Designing a nanobody against an NTP binding protein

The target is an NTP binding protein from Hydrogenophilus, or possibly one domain of it. The site is largely helical, with alanines and larger hydrophobic side chains beside a cluster of arginines.

Target sequence: MADRGVIALSGVVTVYTAHEWVDRYPAGAASITVDASGVRACDSALIALLLAWRRRANRDGATITVRNLPESAVALANIYGVASLVS

Starting nanobody: QVQLVESGGGLVQAGGSLRLSCAASGFTDRILSVWWYRQAPGKEREWVAAIFLVIDTTWYADSVKGRFTISRDNAKNTVYLQMNSLKPEDTAVYYCNVSTSTSSNKLTEYWGQGTQVTVSA

Predicted starting complex, target first:
């Protein structure tokens, strides 16, 4: 069981692919970093994925931080009013 | 006071349909997502469907994809799970879970009491 976990997002993260990422959550980690620098394309499903991971982290008492979110994802998060929940 | 009430469960023959409802009342915090879970006797609770309300995005577990549809009625503050082509393996207690966020971004989850679905061969 590790105190720190990293999820390195990459490629296309859309409605068609987001479900493949759900299980990559580092169960048991106390501190989780999601690095989105490798994301080449995304839609609102990326925001849904990040919200789902924050929900799980909150349930588990872990901290979660999102870094290098694409500008388009930041814009979507602001439109949805959830930017602070995906950062 | 916050309440979640599931309804719509019952006994149905294989191939039949049921519509479950999750009615939410008394919530003052923003509801972010609604999840349906199920638990069969002797098994762990498993996720079956989710709707992310502010995003209007739905997710489904592979075992129910194409057969179950999650939807909402904002006027009634209710989320539905339409279950078609039911199989005996869908027999379980179905639970609604609501995830909320306070204005200070504190997350909270609420569980309903569950509704029994029984699918006979």

Every structure and binding outcome here is computed, and none comes from an experiment. Numbering is sequential along each chain, not by an antibody scheme. Each mutant alters the binder, starting from the best design so far, and is compared with that design.

1. What is the predicted outcome of Arg30→Lys with Leu32→Phe in CDR1? A large reduction in binding. The arginine hydrogen-bonds to the backbone of target Gly81, whereas lysine only grazes target Tyr80. Position 32 trades target Leu85 for Val82. Lysine's shorter reach may matter, but either substitution could be responsible.

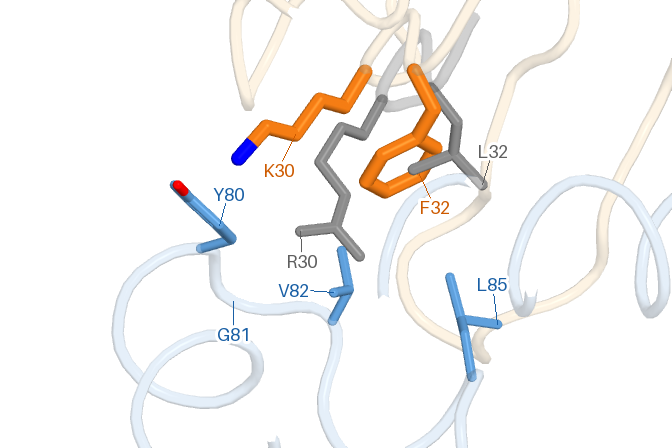
Arg30→Lys and Leu32→Phe, with old side chains gray, new ones orange, and target Tyr80, Gly81, Val82 and Leu85 blue. These views use one predicted model apiece and draw its polar contacts as dashes; the text counts only contacts that most of the models share.

2. What is the verdict on Ser33→Lys in CDR1 with Phe52→Met in CDR2? Unfavorable: much weaker predicted binding. The mutant cannot be placed reliably on the target. Plausibly, lysine is repelled by target Arg55, which the serine brushes, while methionine poorly replaces a flat ring against target Ala48 and Ala52.

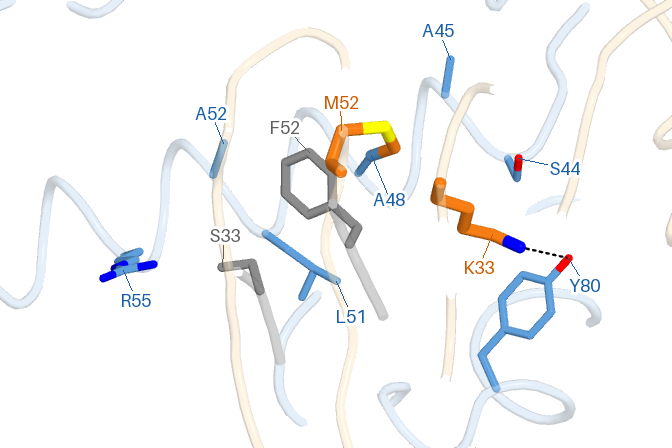
Ser33→Lys and Phe52→Met with target Ala48, Ala52 and Arg55.

3. Does Ser101→Arg with Leu107→Asp, both in CDR3, cost us anything? Yes, predicted binding falls sharply, and no dependable arrangement emerges. Beforehand, the serine skims target Leu85, while the leucine rests against target Arg54 and Asn58. Aspartate might seem suited to an arginine neighbor, but it offers little nonpolar surface for packing.

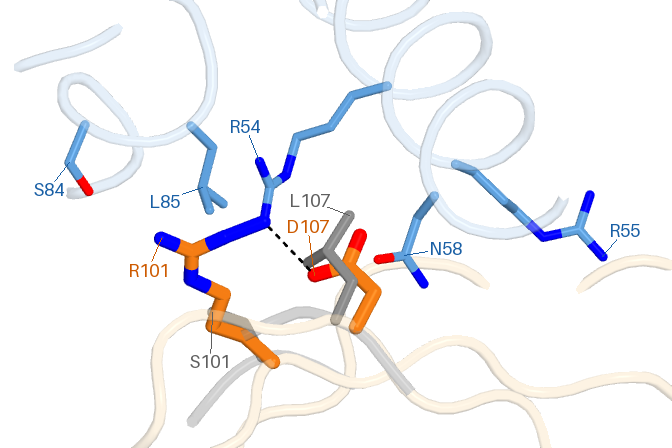
Ser101→Arg and Leu107→Asp with target Arg54, Asn58 and Leu85.

4. If we swap in Phe52→Tyr and Glu109→Lys, does the binder hold on any differently? Yes, it is predicted to lose much of its hold, and its placement becomes uncertain. The CDR3 glutamate forms salt bridges with target Arg55 and Arg59, so reversing its charge probably brings repulsion. Tyrosine also adds a hydroxyl to a ring that faces nonpolar alanines.

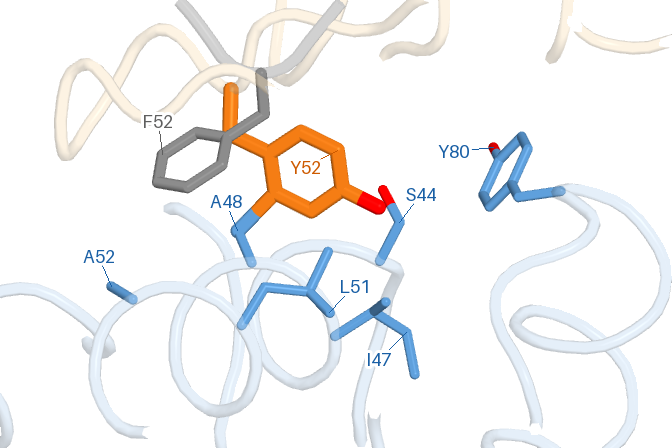
Phe52→Tyr with target Ala48, Leu51 and Ala52.

5. Does binding survive Ile55→Val with Thr57→Ile in CDR2 intact? Yes, and it is predicted to improve. Valine keeps the contacts with target Ile47, Ala48 and Tyr80. Position 57 goes from glancing contact to packing against target Ala45 and Ala48, and binder Val54 gains target Val82. The pair seems to fit this hydrophobic patch better, and both substitutions carry forward.

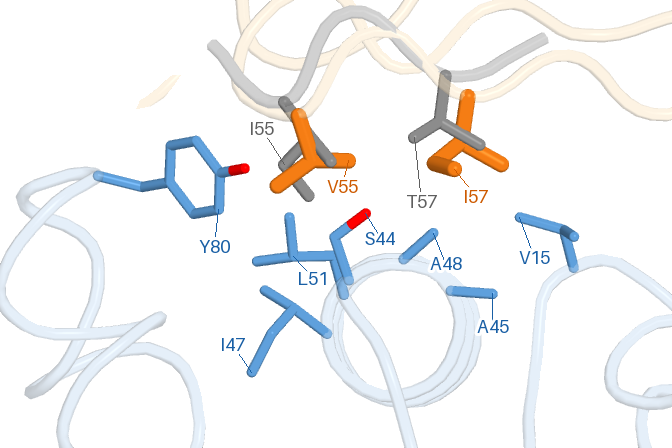
Ile55→Val and Thr57→Ile with target Ala45, Ile47, Ala48 and Tyr80.

6. Does the mutant with Arg30→Pro and Asn105→Pro bind more tightly than the best design so far? No, modelled binding is far weaker. Proline cannot donate hydrogen bonds: position 30 loses those to the backbone of target Tyr80 and Gly81, and position 105 in CDR3 loses one to target Ser84. Binder Ser104 takes over that partner, apparently without compensating.

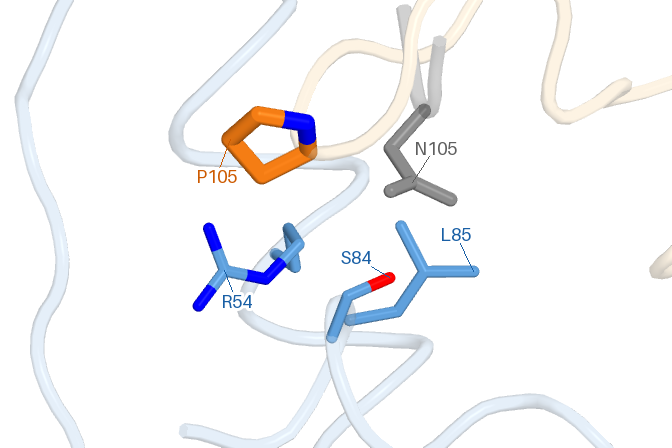
Asn105→Pro with target Arg54, Ser84 and Leu85.

7. What is the outcome of Ser99→Asp in CDR3? A reduction in predicted binding. Aspartate lies against target Arg55, which serine hardly reaches, but binder Glu109 stops packing on that arginine. A second carboxylate may compete with the first, so an opposite charge is no guarantee of a gain.

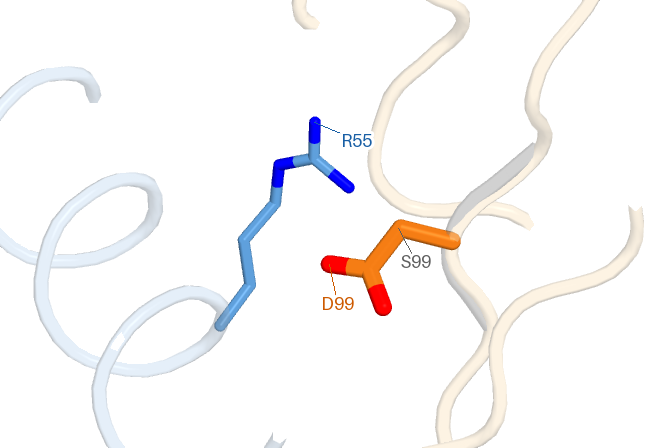
Ser99→Asp with target Arg55.

8. What is the verdict on Arg30→Gly with Leu107→Arg? Strongly unfavorable for predicted binding. No trustworthy complex results, so we can only reason from the old contacts. Glycine removes the side chain that bonds to the target backbone, and the new arginine puts positive charge where leucine meets target Arg54.

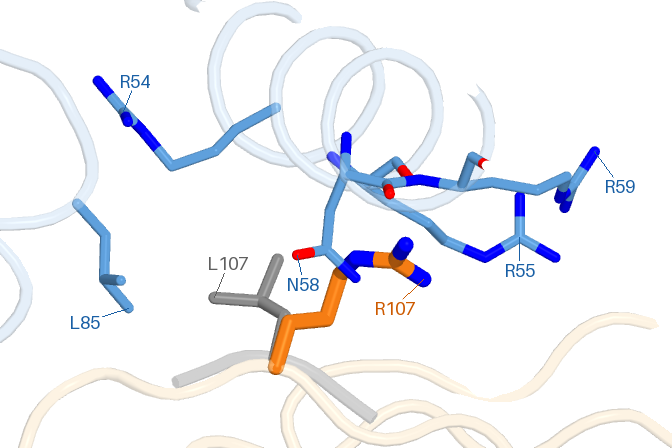
Leu107→Arg, overlaid on the earlier design's pose, with target Arg54, Arg55 and Asn58.

9. Do Ser33→Met and Asn97→Ser cost us anything? Yes, a great deal of predicted binding. Methionine only skims target Ala48, Leu51 and Ala52, while the new CDR3 serine preserves a hydrogen bond to target Arg55. Elsewhere, binder Tyr37 loses its bond to that arginine, and binder Arg30 its bond to target Gly81. The interface appears to shift, and new packing by binder Phe52 does not make up for it.

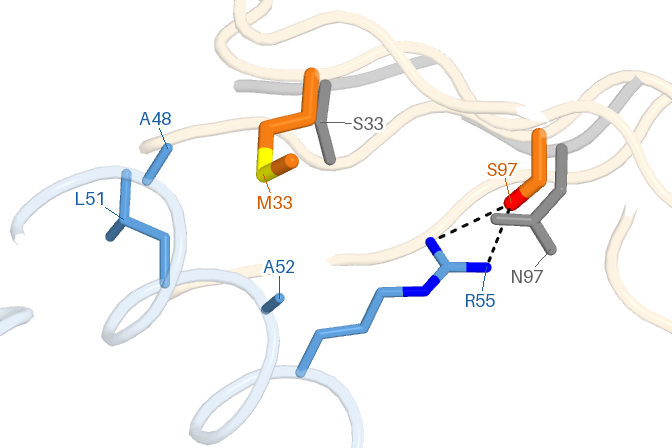
Ser33→Met and Asn97→Ser with target Ala48, Leu51, Ala52 and Arg55.

10. With Trp35→Pro and Ile57→Phe, does the binder hold on differently? Yes, its computed hold is far weaker. Phenylalanine adds target Val15, but losing the broad CDR1 tryptophan removes contact with target Ala52, and binder Glu109 no longer packs against target Arg55. Proline may also distort the nanobody's backbone.

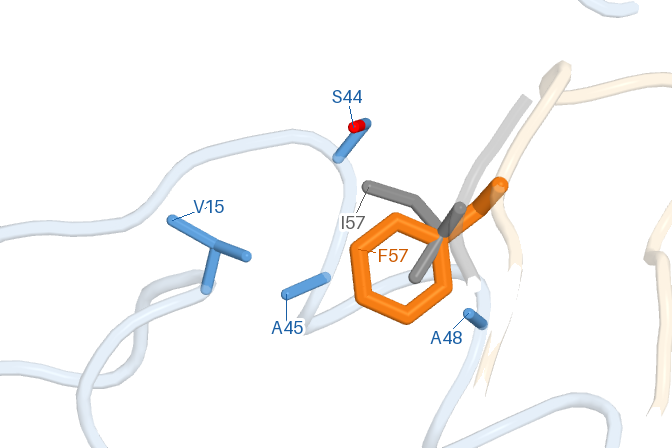
Ile57→Phe with target Val15, Ala45 and Ala48.

11. Does binding survive Trp59→Phe in CDR2? Yes, and the prediction improves. The smaller ring gives up target Ala52, keeps Val22, Ala48 and Leu49, and adds Ala18 and His19. Trp47 in the binder's framework now meets target Val22 and hydrogen-bonds to target Asp23, suggesting that less bulk lets the surfaces settle closer. We keep this substitution.

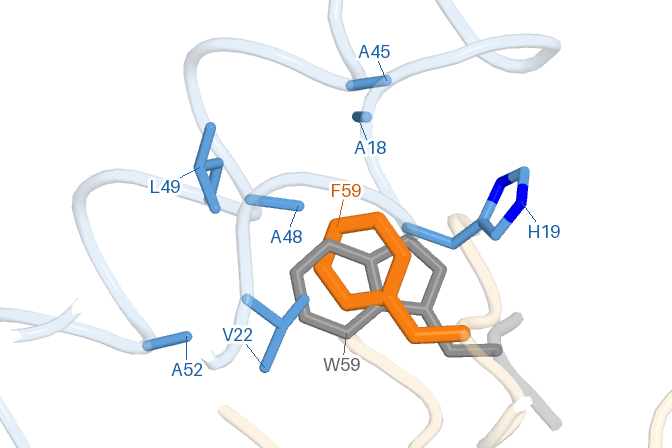
Trp59→Phe with target Ala18, His19, Val22, Ala48 and Leu49.

12. Does the mutant with Leu53→Pro and Thr58→Ile bind more tightly than the best design so far? Yes, it is predicted to. Neither CDR2 position touches the target consistently, before or after, so their own contacts do not explain it. The effect may be indirect: binder Trp35 gains target Val22, and binder Asp62 replaces binder Lys65 in hydrogen-bonding to target His19. Both substitutions stay.

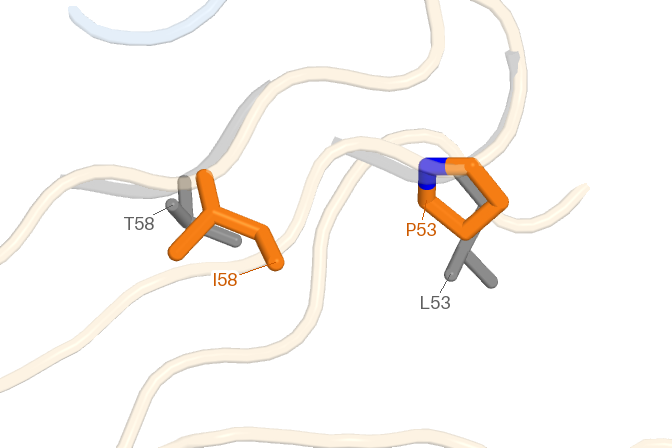
Leu53→Pro and Thr58→Ile, with no target residue near enough to draw.

13. What comes of Leu32→Phe with Glu109→Gln? A large drop in predicted binding. Phenylalanine loses leucine's contact with target Leu85 and finds no steady replacement. Glutamine hydrogen-bonds to target Arg55 but, being neutral, forfeits the salt bridges to it and to target Arg59. Either loss could matter.

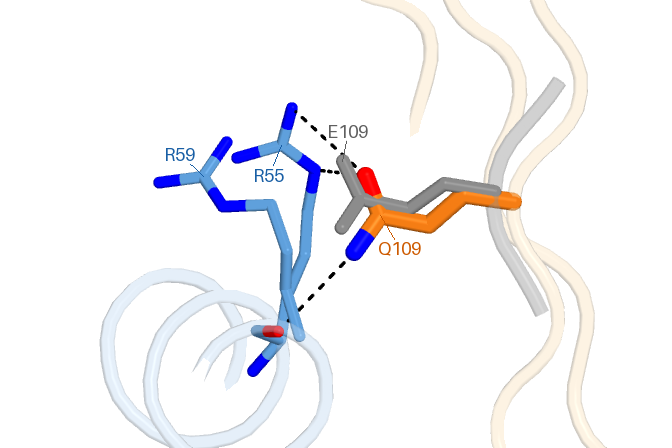
Glu109→Gln with target Arg55 and Arg59.

14. What is the verdict on Ile57→Thr? Indifferent: no real change in predicted binding. Threonine still sits against target Ala45 and Ala48, and exchanges packing on target Ser44 for a hydrogen bond. This hints that the fifth mutant's gain owes more to binder Val55, although the surroundings now differ. We retain isoleucine.

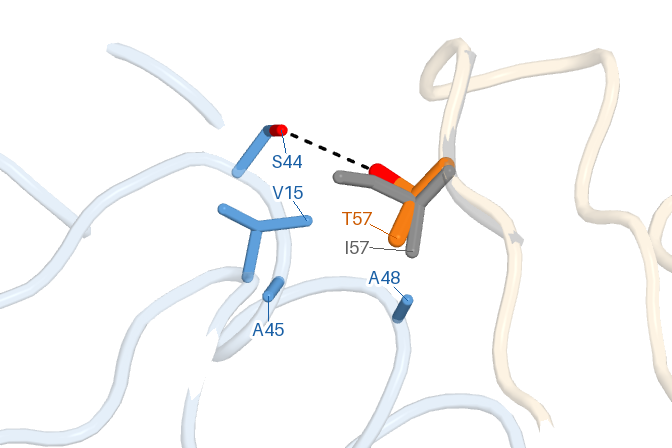
Ile57→Thr with target Ser44, Ala45 and Ala48.

15. Does going back with Val55→Ile and Phe59→Trp cost us anything? Yes, predicted binding declines. Both larger side chains keep their partners, and tryptophan adds target Ala52. However, binder Phe52 loses that alanine, binder Leu32 loses target Leu85, and binder Asp62 loses its bond to target His19. Extra bulk may disturb the fit elsewhere.

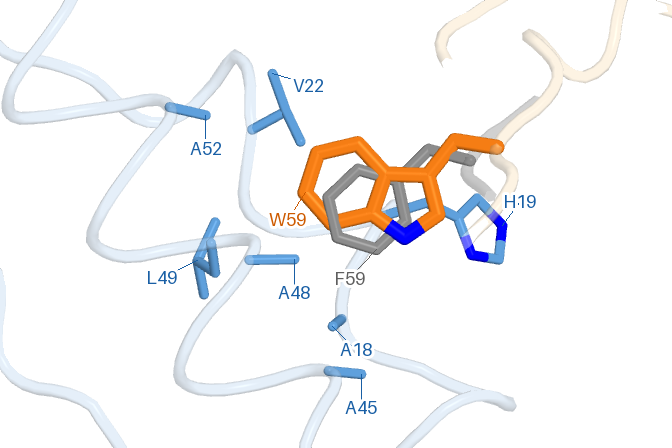
Phe59→Trp with target His19, Val22, Ala48 and Ala52.

16. If we swap in Ser99→Gln and Ser101→Tyr, does the hold change? Yes, it is predicted to weaken greatly. Glutamine stays against target Arg55, and tyrosine makes fuller contact with target Leu85 than serine does. Yet binder Arg30 loses target Gly81 and binder Val54 moves from target Tyr80 to Val82, perhaps because the enlarged CDR3 displaces neighboring loops.

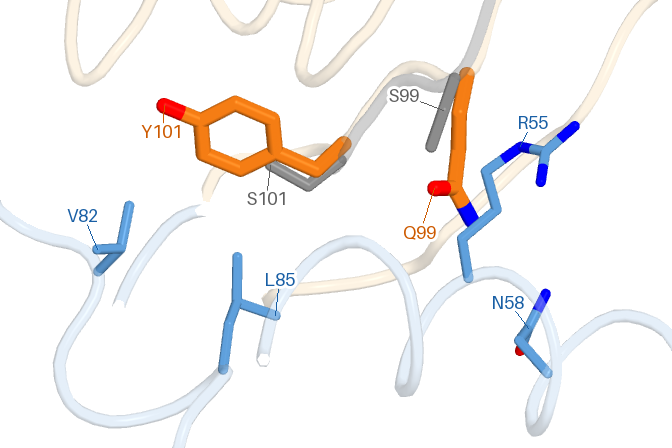
Ser99→Gln and Ser101→Tyr with target Arg55, Asn58, Val82 and Leu85.

The best design overall is the twelfth mutant, carrying Leu53→Pro, Ile55→Val, Thr57→Ile, Thr58→Ile and Trp59→Phe, all in CDR2. Its interface is modelled with confidence, and its predicted binding is far better than the starting nanobody's.

Final sequence: QVQLVESGGGLVQAGGSLRLSCAASGFTDRILSVWWYRQAPGKEREWVAAIFPVVDIIFYADSVKGRFTISRDNAKNTVYLQMNSLKPEDTAVYYCNVSTSTSSNKLTEYWGQGTQVTVSA

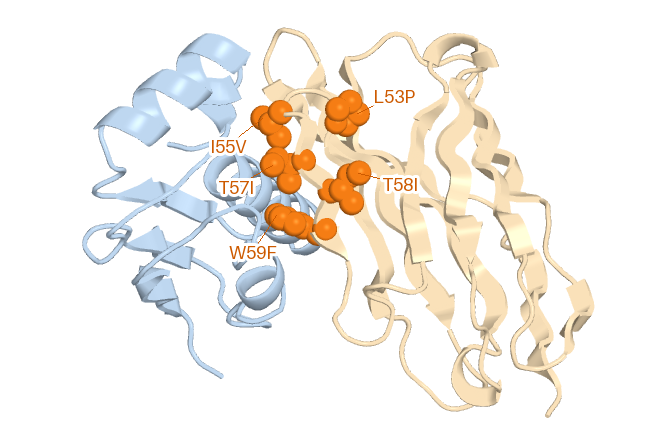
The final complex, with the target pale blue, the binder pale orange, and side chains that differ from the start as orange spheres.

So what does this target want? The predictions favor compact hydrophobic packing around target Ala48, supplied by binder Phe52, Val55 and Phe59, with isoleucine or threonine at 57. Phenylalanine over tryptophan at 59 is the one gain isolated to a single substitution, while binder Pro53 and Ile58 are favored as a pair.

Around target Arg55, the favored design keeps aromatic Trp35 and Tyr37, polar Asn97, small Ser99 and negatively charged Glu109. Binder Arg30 and Asn105 add hydrogen bonds, and binder Leu32 and Leu107 add nonpolar packing, although the evidence for most of these positions comes from paired substitutions. The predictions discourage positive charge facing the target's arginines, aspartate at binder position 99, extra bulk at 32, 33 or 101, and proline in place of a contacting side chain.